The target is the Surface-adhesin protein E-like domain-containing protein from Nitrospirota.

Target sequence: MPVVLRPSRLVPSPSSVTDNRGSFFTLSLACVYGYWSLITLLFLSTVPAYAEWVAVEKDYLSPGRQTVYVEPDTIRREGNLVTLWQLIDFKWMQGNQGMGRLGFGPERFFSTKTHKQFDCEEKRLRLLAFTEYSQHMGTGISANGYVDKDHWLPVEPESISQALWEIACGKE

Starting nanobody, numbered sequentially along its chain: EVQLVESGGGLVQPGRSLTLSCAASGFTLSTYRLGWYRQAPGKQRELVAAIYGVFMYDADSVKGRFTISRDNAKNSIYLQMNSLRPEDTALYYCAAYYIVEYSNYWGQGTQVTVSS

Backbone model:
Amino acid sequence: MPVVLRPSRLVPSPSSVTDNRGSFFTLSLACVYGYWSLITLLFLSTVPAYAEWVAVEKDYLSPGRQTVYVEPDTIRREGNLVTLWQLIDFKWMQGNQGMGRLGFGPERFFSTKTHKQFDCEEKRLRLLAFTEYSQHMGTGISANGYVDKDHWLPVEPESISQALWEIACGKE
Amino acid sequence: EVQLVESGGGLVQPGRSLTLSCAASGFTLSTYRLGWYRQAPGKQRELVAAIYGVFMYDADSVKGRFTISRDNAKNSIYLQMNSLRPEDTALYYCAAYYIVEYSNYWGQGTQVTVSS
Repeated sequence: MPVVLRPSRLVPSPSSVTDNRGSFFTLSLACVYGYWSLITLLFLSTVPAYAEWVAVEKDYLSPGRQTVYVEPDTIRREGNLVTLWQLIDFKWMQGNQGMGRLGFGPERFFSTKTHKQFDCEEKRLRLLAFTEYSQHMGTGISANGYVDKDHWLPVEPESISQALWEIACGKE
Repeated sequence: EVQLVESGGGLVQPGRSLTLSCAASGFTLSTYRLGWYRQAPGKQRELVAAIYGVFMYDADSVKGRFTISRDNAKNSIYLQMNSLRPEDTALYYCAAYYIVEYSNYWGQGTQVTVSS
């Protein structure tokens, strides 16, 4: 199934002047300045990877149970502080251990999104937002969980936070 | 390392009260979903009460009788159990769920026995 791309992530630029979308003869219509060649090159080289989740591959992340993703286009850097969005997608439906009755999430969920801020100098993180989703890949019924934005947490070895800290802070 | 240690269980007469304590070490409580569970012989483990941030839950079977509370300064949670009944007899567990890492931690349990 093709992924539906949101128009807000596509740049409505002159490169989208290909009004004739059914034309697969991208090399036809060479123009005087090679304008069509540039359009053809842009068309062939454009990969709509907007708002895509990229899997984080580490042996210690339990890939048989879950996949951890990061959204690279949302990574923001301000000095030593870096924010990113994490998504965890579970292979099997997860229980809230009955805690869905706390009134802030589905009783069962398949995925979560978490907004994290890393301090690359002190090797610590804090949570800015946390949401559980009833369906895979951050879809379906959702509810926000409580996060304590005032507390910084250590980045533990061989953890999800370690893997994401390495991405955020350019570490191996 | 996250550790949870329950205490306060014992043998009590029906109608009496008990307070269970769960002391946590190796983490700050505010980032965890915390709960009390119980398991009676031959039954499934059930959530009795839970707390996360400002949200609290108690199961219908204990509604109005059991109250969960948290003391961040002591890094502990409590279960106040009033008007105890024989059917409250169970092994009571403290559990913590760390949403950052999806890690689950359980204590060893403390026995509560309600009988004449």

All structures and outcomes here come from computed predictions of the interface, with no affinity measured.

The first candidate changes I to L at position 99 in the binder's CDR3, where isoleucine rests against target L127 and F130. Its predicted engagement with the target fades, so the starting design remains the incumbent. Leucine keeps F130 but loses L127, suggesting that side-chain shape matters here as well as hydrophobicity.

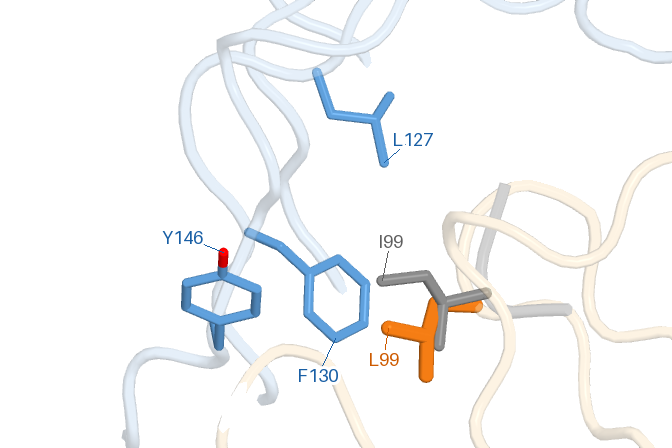
I to L at position 99, with the old side chain gray, the new one orange, and target L127, F130 and Y146 blue. Throughout, dashed lines are the polar contacts of just the one model drawn; the description keeps to bonds found in a majority of the models.

The next candidate combines G to Q at position 53 with Y to R at position 102. The glycine grazes target Y146, while the tyrosine lies against target I88, F90, T112 and F130. The result for predicted binding is a large loss relative to the incumbent. No reliable placement emerges. Crowding at 53 or a charge in a largely nonpolar patch could each be responsible.

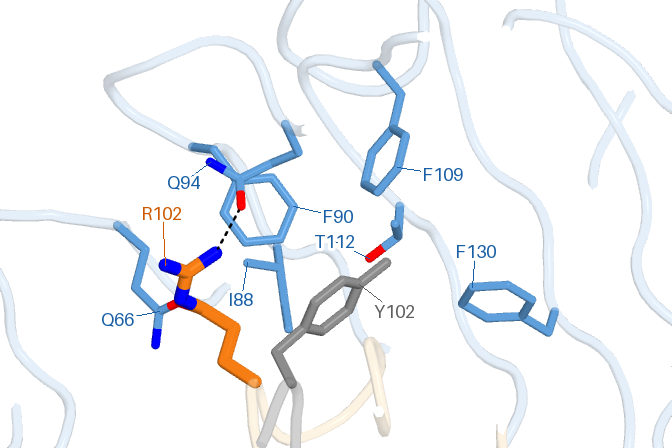
Y to R at position 102, with target residues including I88, F90, T112 and F130.

F to M at position 55 replaces a CDR2 ring that touches target L102 and F104. Under this mutation, modelled binding is better, and the candidate becomes the incumbent. Methionine contacts target L102 and Y146, and binder Y52 gains target V147. A flexible hydrophobic chain may fit between these target loops more easily than a rigid ring.

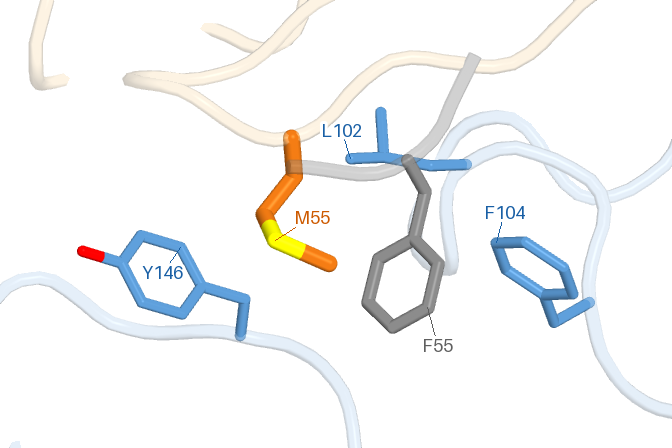
F to M at position 55, with target L102, F104 and Y146.

V to A at position 100 trims a side chain that meets target L127. The computed binding call is a loss. Alanine still touches L127 and its backbone hydrogen-bonds to target Q86, but the binder shifts, and its R33 loses a hydrogen bond to the target's Y146 backbone. Valine's bulk may help seat the loop.

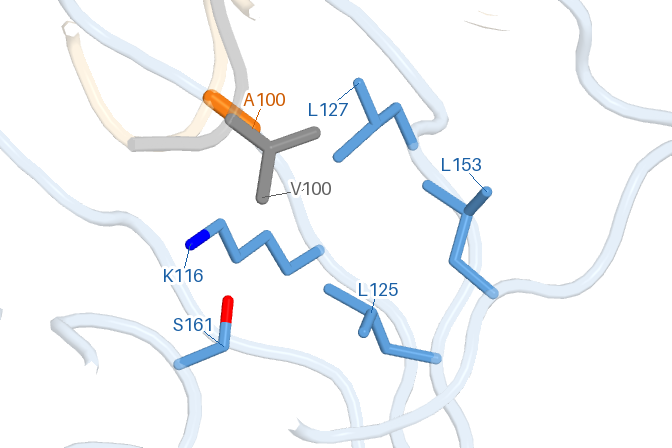
V to A at position 100, with target K116, L125, L127, L153 and S161.

I to M at position 99 comes paired with N to R at position 104. The isoleucine contacts target L127 and F130, whereas the asparagine has no lasting partner. The expected strength of binding shrinks. Methionine retains only F130, and arginine reaches target Q97. Losing L127 may be the cost, though this pair cannot separate the two effects.

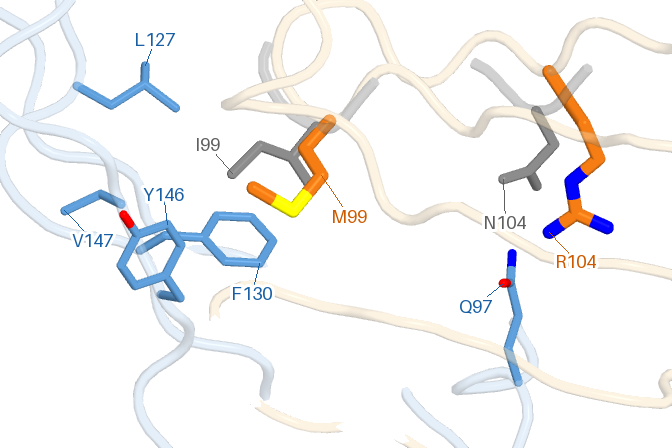
I to M at position 99 and N to R at position 104, with target Q97, L127, F130, Y146 and V147.

Another candidate joins G to T at position 53, which has no stable contact in the incumbent, with I to M at position 99, beside target L127 and F130. Predicted engagement fades sharply. The model cannot settle on a bound arrangement. As with glutamine, a side chain at 53 is a plausible cause, but it is not isolated here.

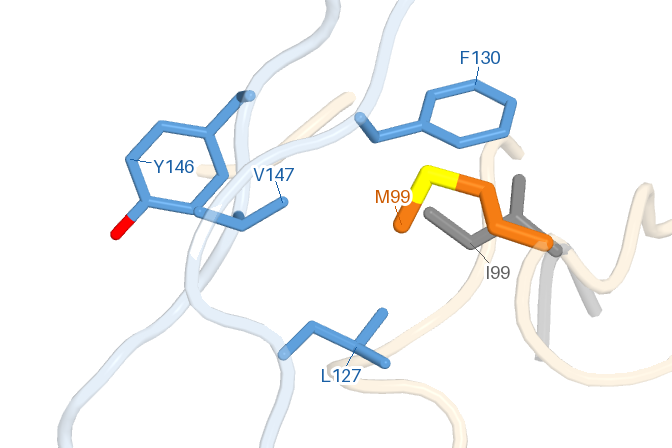
I to M at position 99, with target L127, F130, Y146 and V147.

R to V at position 33 removes a CDR1 arginine that lies along target M99 and L102 and hydrogen-bonds to the backbones of target G100 and Y146. Computed binding falls below the incumbent's. Valine keeps only target M99, presumably because it lacks arginine's reach and hydrogen-bond donors.

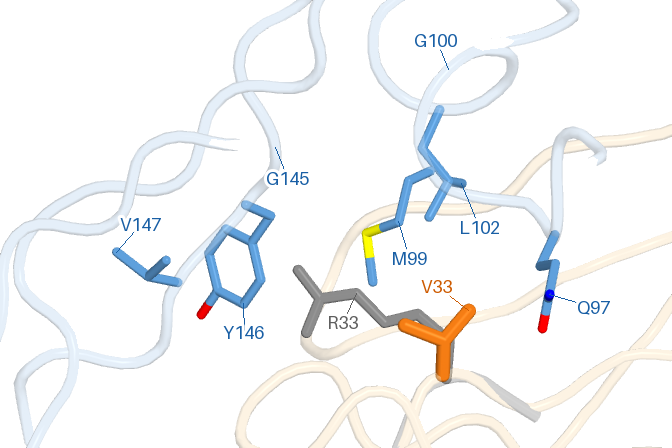
R to V at position 33, with target residues including M99, G100, L102 and Y146.

T to D at position 31 is combined with I to M at position 99. The CDR1 threonine touches target L153, and the isoleucine touches target L127 and F130. Under these mutations, predicted binding is better, and both pass into the incumbent. Aspartate keeps L153 and adds a hydrogen bond to target H151, while methionine holds only F130. A carboxylate suits a histidine partner and may explain the gain, although the aspartate is not tested alone.

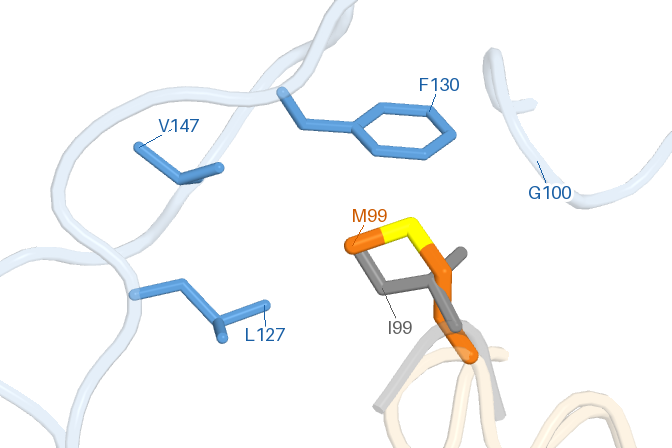
I to M at position 99, with target G100, L127, F130 and V147.

E to N at position 101 alters a CDR3 glutamate that contacts target S159 and I160, hydrogen-bonding to the backbones of I160 and S161 and to the S161 side chain. The computed binding call is a large loss. The complex has no dependable geometry. Glutamate probably caps the exposed backbone amides at the start of a target helix, a role that shorter, neutral asparagine would fill poorly.

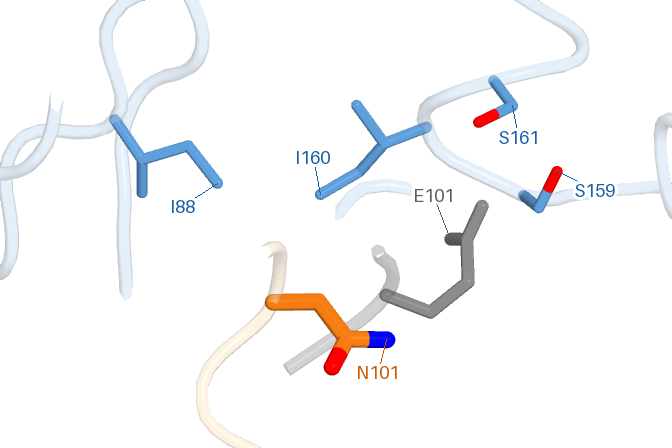
E to N at position 101, with target I88, S159, I160 and S161.

Y to R at position 57 exchanges a CDR2 ring spread across target L102, G103 and F104. The modelled strength of binding shrinks. Arginine keeps G103 and F104 but gives up L102, so this nonpolar loop seems to prefer a broad aromatic face to a charged chain.

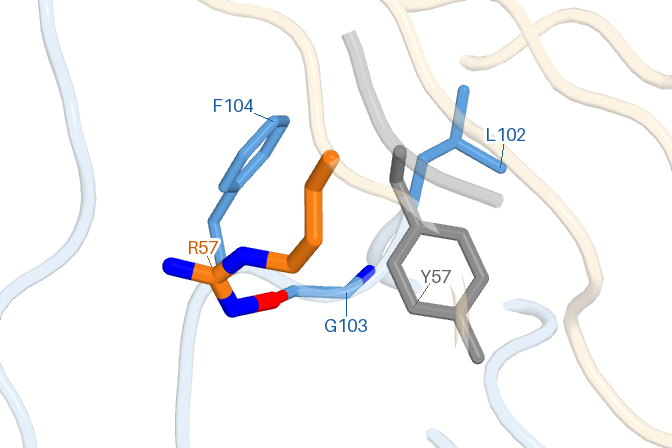
Y to R at position 57, with target L102, G103 and F104.

G to Y at position 35 puts a ring where glycine only brushes target M99. Engagement is predicted to fade greatly. Tyrosine does press against that methionine, but binder Y37 loses contact with it, and binder R33 parts from target G100 and L102. The added bulk apparently displaces its neighbours.

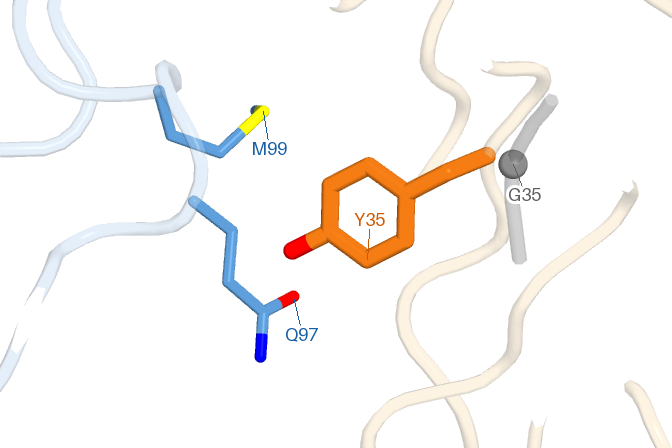
G to Y at position 35, with target Q97 and M99.

E to L at position 101 replaces the glutamate that sits by target S159 and hydrogen-bonds to I160 and S161. For expected binding, the result is a large loss against the incumbent. The binder cannot be placed with confidence. Leucine's side chain accepts no hydrogen bonds, and together with the asparagine result this points to a need for glutamate's charge and reach.

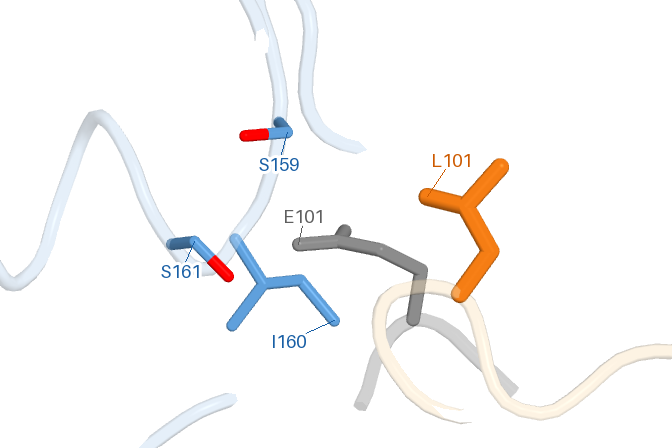
E to L at position 101, overlaid on the earlier design's pose, with target S159, I160 and S161.

N to R at position 104 now appears alone, at a CDR3 site lacking a steady partner. Under this mutation, computed binding is better, and the arginine joins the incumbent. It reaches target Q97, and binder Y97 gains target G98, so its length probably extends the interface. The earlier loss with this arginine may reflect the accompanying methionine or the absence of binder D31.

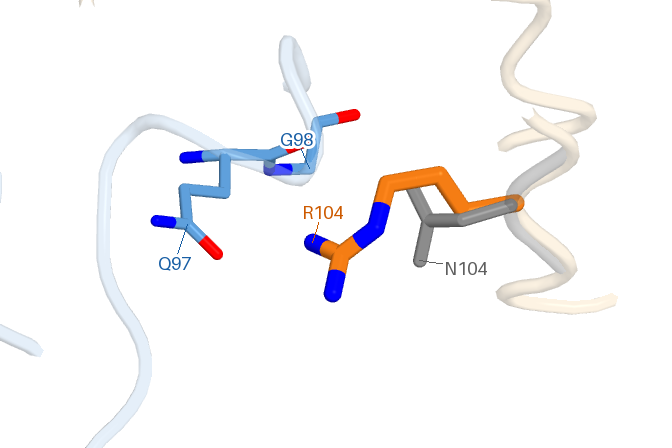
N to R at position 104, with target Q97 and G98.

G to T at position 53, on its own, changes a glycine in light contact with target Y146 and D148. The predicted binding call is a large loss. Threonine meets D148, but the binder's S30 backbone loses its hydrogen bond to target H151, and binder Y57 loses target F104. Every candidate with a side chain at 53 fares badly, suggesting that CDR2 needs glycine's small size or backbone freedom.

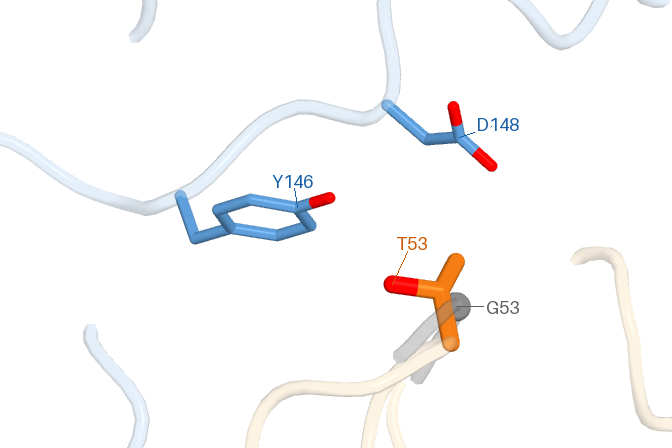
G to T at position 53, with target Y146 and D148.

D to E at position 31 accompanies Y to L at position 57. The aspartate bonds to target H151 and touches L153, while the tyrosine covers target L102, G103 and F104. The expected strength of binding shrinks markedly. The binder shifts, glutamate trades the aspartate's partners for the target's D148 backbone, and leucine misses G103. Either the longer acid or the missing ring could be to blame.

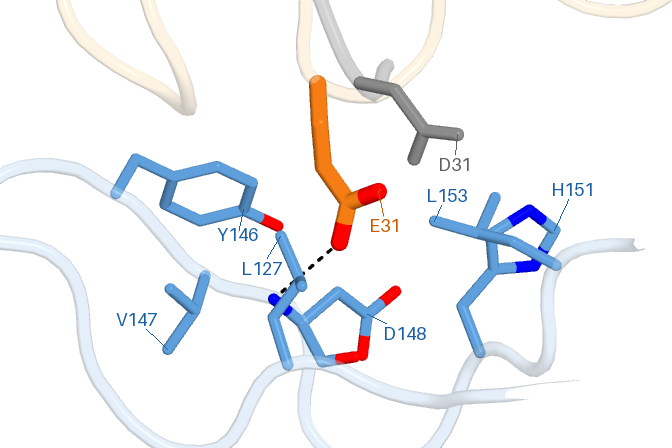
D to E at position 31, with the old binder overlaid on the new pose near target D148, H151 and L153.

V to M at position 54 is also paired with Y to L at position 57. The valine skims target Y146, and the tyrosine spans target L102 through F104. Modelled engagement fades steeply. Methionine still only skims Y146, and leucine retains just L102. Reduced coverage of that loop would fit all the replacements at 57, though a cost at 54 cannot be excluded.

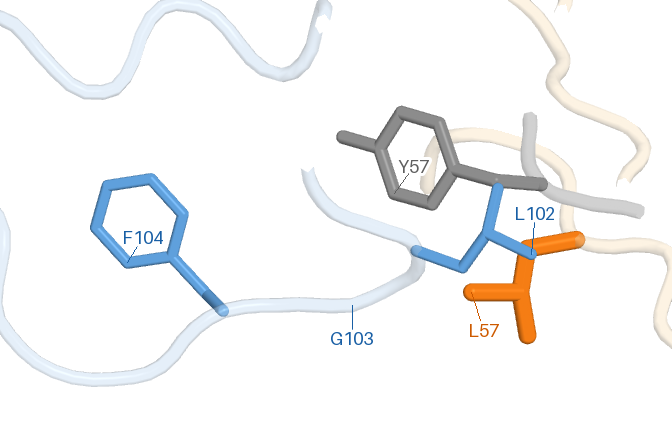
Y to L at position 57, with target L102, G103 and F104.

The best design carries T to D at position 31, F to M at position 55, I to M at position 99 and N to R at position 104. Its interface is confidently modelled, and it is predicted to bind far better than the starting nanobody.

Final sequence: EVQLVESGGGLVQPGRSLTLSCAASGFTLSDYRLGWYRQAPGKQRELVAAIYGVMMYDADSVKGRFTISRDNAKNSIYLQMNSLRPEDTALYYCAAYYMVEYSRYWGQGTQVTVSS

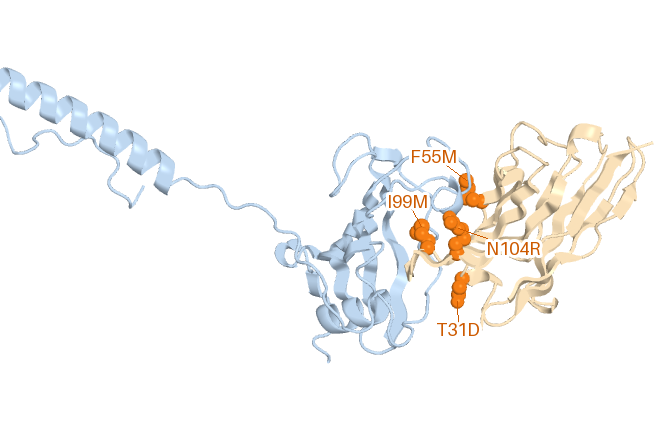
The whole final complex, with the target pale blue, the binder pale orange and the side chains that differ from the start as orange spheres.

The predictions favor a binder with well-placed polar anchors: E101 at the target's I160 and S161 helix start, R33 reaching the target's Y146 backbone, and probably D31 beside target H151. Around the target's Q97 to F104 stretch, they favor a flexible hydrophobe at binder position 55, an aromatic ring at 57 and a long arginine at 104. In CDR3, V100 covers target L127 and Y102 lies against target I88 and F90. Binder M99 meets target F130, though it shows no benefit of its own. The predictions argue against replacing the binder's glycine at 53, adding a bulky ring at 35, shortening the side chains at 33 or 100, or giving up the carboxylate at 101.